Designing a minibinder for PTS glucose transporter subunit IIA

The target is PTS glucose transporter subunit IIA from Lactobacillus sp. ESL0261.

Target sequence: MTFSTPAAGVVLPLEDVADSVFASKSMGEGFAVKPSEGSIYAPVSGKVTMLAETKHGIGITTNNGLEVLIHLGIDTVELKGNPFKLFIKKDDEVVTGQKIAFMDIKQVKDSGKDPTVIVVITNSKDKVKNVKYTLTNKSAADFDEIMSVQL

Starting binder: MKKEELKKIAVEEIDKLNEIVENGEDSEENFELIKRFLDKLAENKVPFDPFFKIFLKNKADRLGEIVLEKTGDEEKAEKIVDELEEKIDKIF

Computed backbone of the complex, before any changes:
Amino acid sequence: MTFSTPAAGVVLPLEDVADSVFASKSMGEGFAVKPSEGSIYAPVSGKVTMLAETKHGIGITTNNGLEVLIHLGIDTVELKGNPFKLFIKKDDEVVTGQKIAFMDIKQVKDSGKDPTVIVVITNSKDKVKNVKYTLTNKSAADFDEIMSVQL
Amino acid sequence: MKKEELKKIAVEEIDKLNEIVENGEDSEENFELIKRFLDKLAENKVPFDPFFKIFLKNKADRLGEIVLEKTGDEEKAEKIVDELEEKIDKIF
């Protein structure tokens, strides 16, 4: 099963994310992107099962049961949704590459926050046997494959 | 204490909780350890993202499923989940 980039930008491993909870993989396996543009796309196909009230996070559950969190920036819950617009609602079906949100990168940075987009599989310890990275520390463009997982 | 320092402390407690749940253990000793870990997270007032609350509640539900599977006791499983969810709510 493959994960596409949620944003255009530079792909980095979770270990390099400036948040110890994500970087330690305590919330699961995944990757991150330092975005160059504010458009946010679904990294996988599935059902939108969770949306943060403050719009900084989107939960997608895949047909094979992976629970995927797309987290917009670091500590951006504190921004109270101001930089974010969601184009999806809970229970929507989405497909890989579908535009699901917009993040105002300038507003995030002007507020003193890191706009890094984080993708984690929160049930990866239960569901994922192996992870393979296709891109690391390189620029990603629309629909580029970043990571593949074996269940 | 600074936000990142608090998160680093929390990572140690989260990793212990994950290990207990992933190993499928339902001993009274492990249950008391989990409650102590959650109390410590609440006492340190770690500024967690709200998604972490959902993550913790999912772990509590999984522990309840393990207890039910091993004991067949629905009341015990529900009590354990309720106790853990009450403590999780205190973190936030």

All structures and changes in binding described here are computed predictions, not measurements.

Would N18L/I54V disrupt binding to the target? Yes, predicted binding weakens, so the starting design remains the template, the best design so far. Binder Asn18, in helix 1, grazes target Ser26 and Lys125, while Ile54, in helix 3, rests against target Met50. The shorter valine may reach that methionine less well, but the candidate cannot be placed reliably on the target.

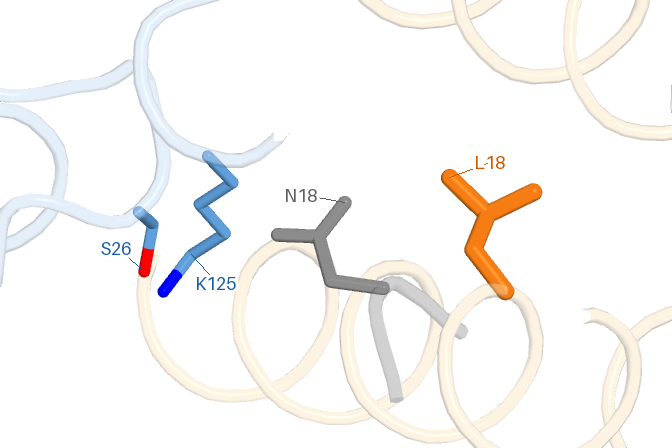
N18L overlaid on the template's pose, with the old side chain gray, the new one orange and target Ser26 and Lys125 blue. Only one of the repeated predictions is pictured each time, with dashes for its possible hydrogen bonds; the text counts only contacts that most of the models share.

Imagine a binder that differs from the template only by E4K/K8T/F51Y. How would its affinity compare? Its predicted affinity is lower, and it is dropped. In helix 1, binder Glu4 hydrogen-bonds to target Ser20, which Lys8 only brushes. In helix 3, binder Phe51 nestles among target Met50, Ala52, His56, Gly57, Leu69 and His71. Tyrosine's hydroxyl may be hard to bury there, though no dependable pose confirms this.

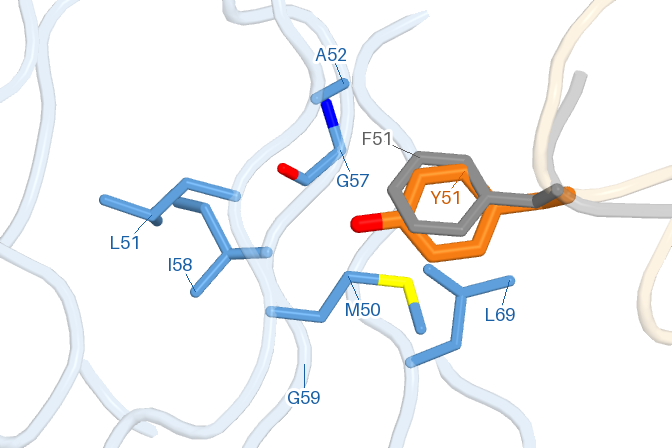
F51Y with target residues including Met50, Ala52, Gly57 and Leu69.

Where does F48D/F52T belong: stronger binder, weaker binder or no change? It is a weaker binder by prediction, so the template stays. Binder Phe48, in a loop, lightly touches target Val21, and Phe52, in helix 3, lies against target Met27. The candidate's position is uncertain, perhaps because smaller polar groups replace both rings.

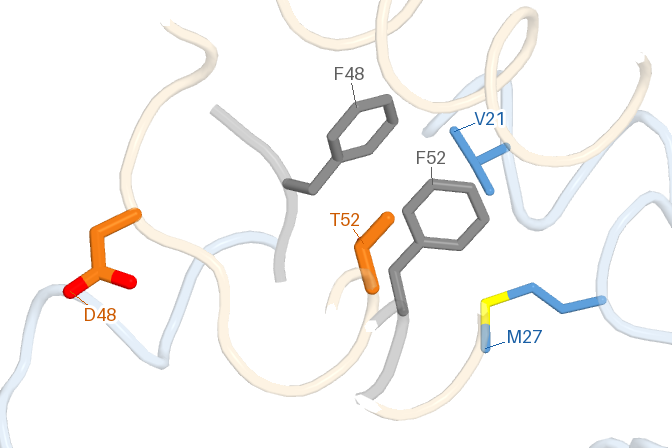
F48D/F52T overlaid on the template's pose, beside target Val21 and Met27.

Would I54L/K59E, both in helix 3, disrupt binding? No, modelled binding improves, and both changes are kept. Binder residue 54 switches from target Met50 to Met27, still pairing a nonpolar side chain with methionine, while residue 59 has no lasting contact in either form. Elsewhere, binder Phe55 gains target Val21 and Lys3 loses its salt bridge to target Asp75, among other shifts. These exchanges do not clearly explain the gain.

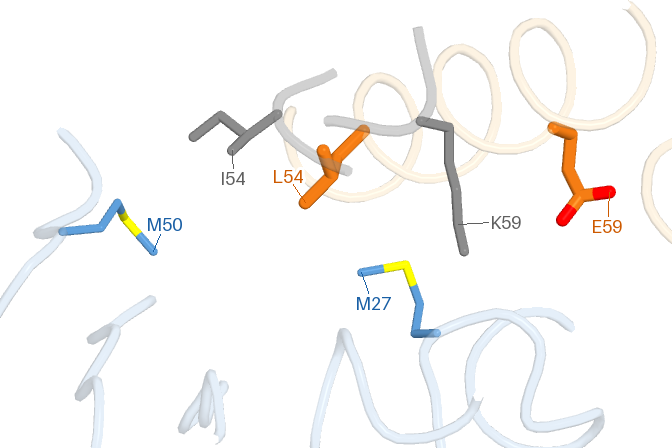
I54L/K59E with target Met27 and Met50.

How would affinity compare if the template carried E13Y/I14S in helix 1? It is predicted to be higher, and this candidate becomes the template. Binder residue 13 makes no steady contact before or after, while Ser14 skims target Ser26 and Lys125, which Ile14 does not engage. The benefit may be indirect, since binder Lys3 recovers its salt bridge to target Asp75 and Val11 regains target Ser24.

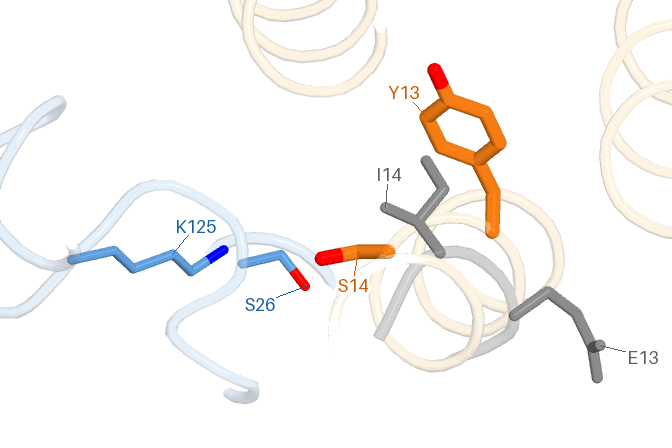
E13Y/I14S near target Ser26 and Lys125, with the earlier binder overlaid on the new pose.

Does K7R/F48D make a stronger binder, a weaker binder or no difference? It makes a far weaker one in the prediction and is discarded. Binder Lys7, in helix 1, lies against target Val21 and forms salt bridges with Asp19 and Asp75, whereas binder Phe48 has no steady contact in this template. No reliable pose emerges. Arginine preserves the positive charge, so the aspartate is a plausible suspect, but the pair does not separate their effects.

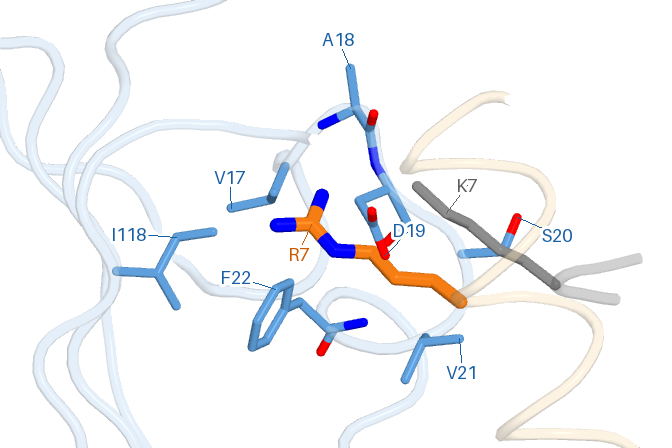
K7R overlaid on the template's pose, near target Asp19, Ser20, Val21 and Phe22.

Would E4P/F55H disrupt binding? Yes, computed binding is weaker, and neither change is kept. Proline removes binder Glu4's hydrogen bonds to the side chain and backbone of target Ser20. In helix 3, binder Phe55 covers target Ser26 and Met27, while His55 keeps the methionine contact and hydrogen-bonds to the serine's backbone. Binder Phe51 also loses target His56. The losses apparently outweigh the new contacts, including a salt bridge from binder Arg62 to target Asp126.

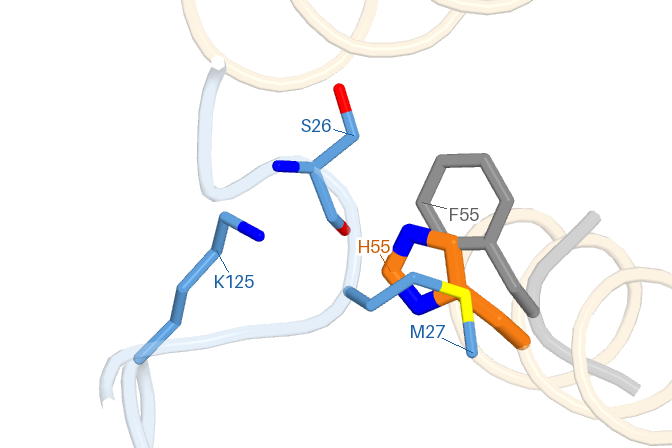
F55H with target Ser26, Met27 and Lys125.

Suppose the only difference from the template is V11T/P50L. What happens to affinity? It is expected to fall sharply, so the template stands. Binder Val11, in helix 1, sits against target Ser20, Val21 and Ser24, and Pro50, at the start of helix 3, meets target His56 and Val77. Threonine adds polarity and leucine may crowd its neighbours, but without a trustworthy pose these remain guesses.

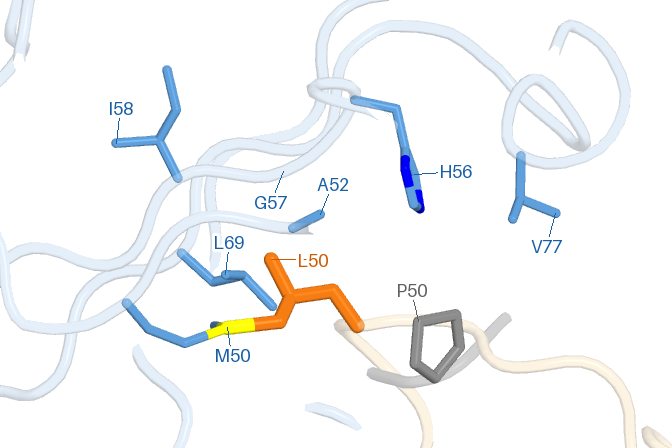
P50L with target residues including Ala52, His56 and Val77.

Which bin fits D26L: stronger, weaker or no change? Essentially no change is predicted, and the template keeps Asp26. Neither side chain at this binder loop position steadily touches the target, which probably explains why removing a charge matters so little.

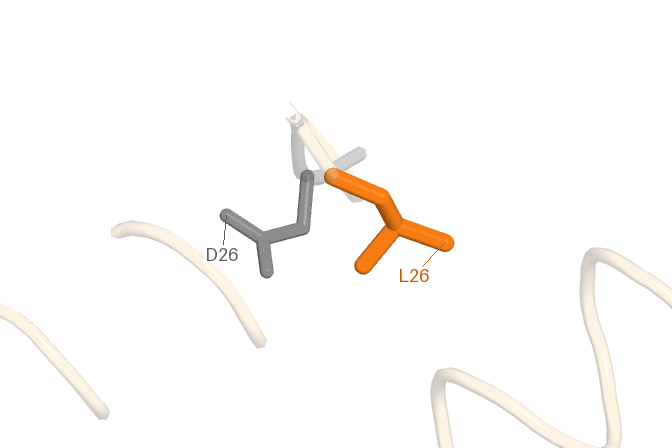
D26L, with no target residue close enough to be drawn.

Would A10D/F55K disrupt binding? Yes, severely in the model, and the candidate is set aside. Binder Ala10, in helix 1, just reaches target Val21, while Phe55 lies over target Ser26 and Met27. Both changes put charge beside nonpolar target side chains, which may be why no convincing pose is found.

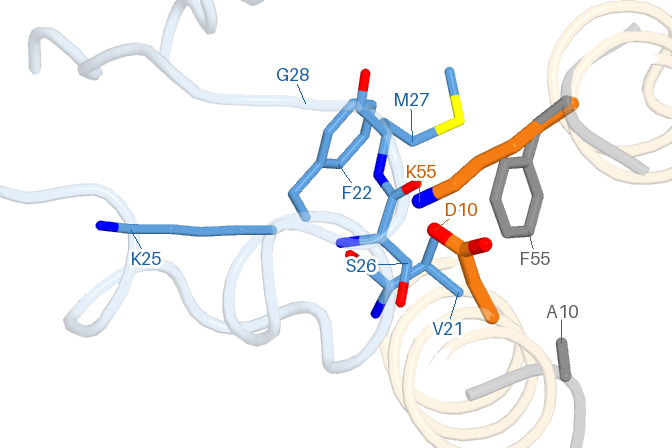
A10D/F55K overlaid on the template's pose, near target Val21, Phe22, Ser26 and Met27.

Picture the template with K7R/L17I in helix 1. How would its affinity compare? Predicted affinity is far higher, and both changes carry forward. Binder Arg7 keeps lysine's salt bridges to target Asp19 and Asp75 and its contact with Val21. Binder residue 17 stays off the interface, but Ser14 gains a hydrogen bond to target Lys125. Arginine's broad charged group may suit the aspartates, or Ile17 may adjust the helix. Since K7R also occurs in the much poorer K7R/F48D, the accompanying change seems to matter.

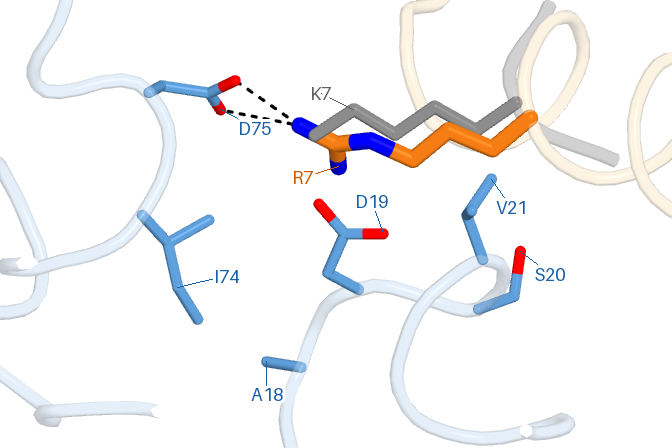
K7R with target residues including Asp19, Val21 and Asp75.

Is E4K/R7K/L54F a stronger binder, a weaker binder or unchanged? It is modelled as weaker and is not adopted. Binder Lys4 merely brushes target Ser20, giving up glutamate's hydrogen bonds. Binder Leu54 rests on target Met50 in this template, but the bulkier Phe54 finds no steady partner. Binder Lys7 retains arginine's contacts, although the bond from Ser14 to target Lys125 disappears. Any of the changes could contribute.

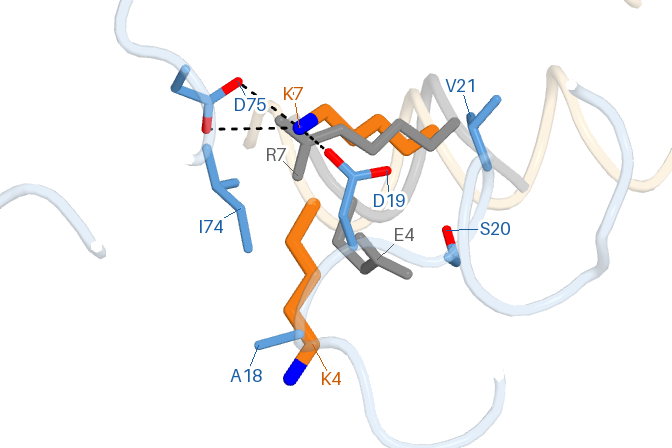
E4K/R7K near target Asp19, Ser20, Val21 and Asp75.

Would K3I/V21I/D49E disrupt binding? Yes, predicted binding is much weaker, leaving the template as it is. Binder Lys3, in helix 1, forms salt bridges with target Asp75 and Glu78, which isoleucine cannot do. Binder Asp49, in the loop before helix 3, touches target Val77, and the binder's own Val21 has no steady target contact. Losing the charge pairs is a likely cost, but the candidate's pose is too uncertain to tell.

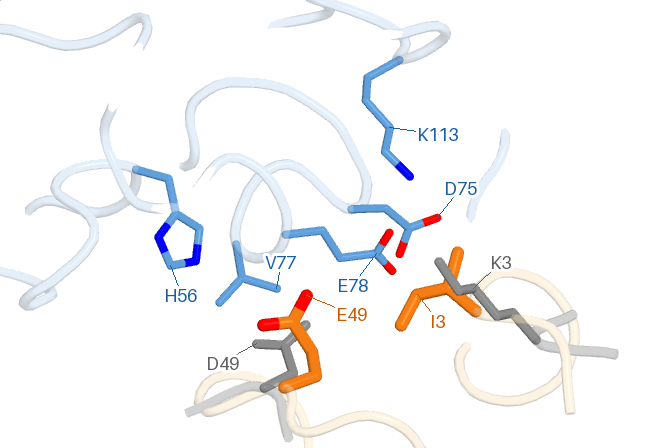
K3I/D49E overlaid on the template's pose, with target His56, Asp75, Val77, Glu78 and Lys113.

How would a version differing only by D26L/F48D compare in affinity? Its computed affinity is lower, so it is dropped. Binder residue 26 remains off the interface, and residue 48 grazes target Val77 in either form. D26L alone is neutral on an earlier template, which points toward F48D. The contacts do not explain the decline, as binder Asp49 even gains hydrogen bonds to target His56 and His71.

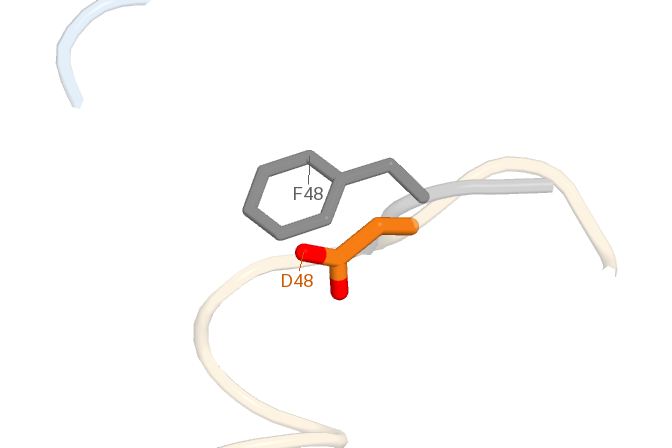
F48D, with no target residue near enough to be drawn.

Should N18D/P47M/F48D be sorted as stronger, weaker or no change? It is predicted to be stronger and becomes the template. Binder Asp18 turns a glancing contact with target Lys125 into a salt bridge. In the loop, binder Met47 reaches the nonpolar target Val77, whereas Pro47 has no steady partner. Binder Asp48 still only grazes that valine, and Asp49 again bonds to target His56 and His71. Given the earlier F48D candidates, Asp18 and Met47 are likelier sources of the gain, though neither is tested alone.

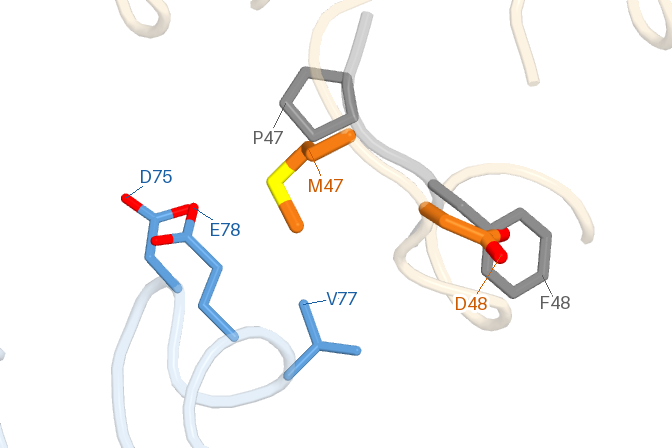
P47M/F48D with target Asp75, Val77 and Glu78.

Would F52K disrupt binding? No, it enhances predicted binding and is kept. Binder Phe52 lies against target Val21 in this template. Lysine preserves that contact, presumably through its hydrocarbon stem, and adds a salt bridge to target Asp19. This change is made alone, so the gain belongs to it. The threonine tried earlier offers neither the reach nor the charge.

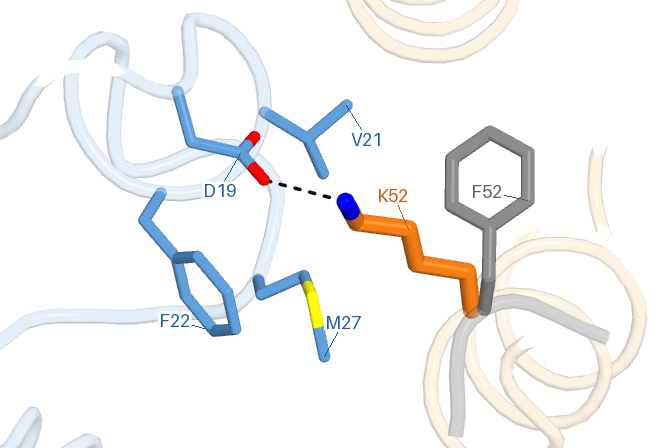
F52K with target Asp19, Val21, Phe22 and Met27.

This last candidate is the best overall, carrying K7R/E13Y/I14S/L17I/N18D/P47M/F48D/F52K/I54L/K59E. Its interface is modelled with confidence, and it is predicted to bind far better than the starting design.

Final binder: MKKEELRKIAVEYSDKIDEIVENGEDSEENFELIKRFLDKLAENKVMDDPFKKLFLKNEADRLGEIVLEKTGDEEKAEKIVDELEEKIDKIF

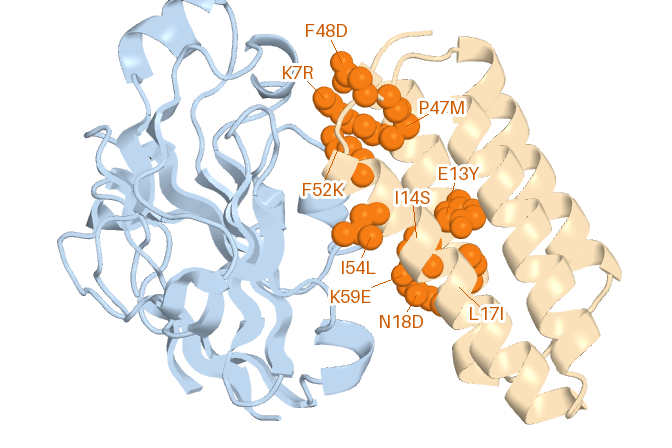
The final complex, with the target pale blue, the binder pale orange and side chains that differ from the start as orange spheres.

The predictions favor a nonpolar core flanked by complementary charges. At the core, binder Phe51 fills the site around target Met50, Leu69 and His71, supported by binder Pro50, a leucine at 54, and Phe55 and Val11 over the target surface around Val21. Long positive side chains at binder positions 3, 7 and 52 suit target Asp19, Asp75 and Glu78. Target Lys125 takes acidic partners at binder positions 18 and 59 and a hydrogen bond from Ser14. Binder Glu4 bonds to target Ser20, and binder Asp49 to target His56 and His71, although the histidine bonds also appear in poorer candidates.

The predictions disfavor candidates that remove binder Lys3 or Glu4, add polarity at 10, 11, 51 or 55, put leucine at 50, or use valine or phenylalanine at 54. Asp48 is carried along without evidence that it helps, and it ends up near the like charge of target Glu78. These cautions rest on combined changes, so they are less certain than the predicted benefit of lysine at 52.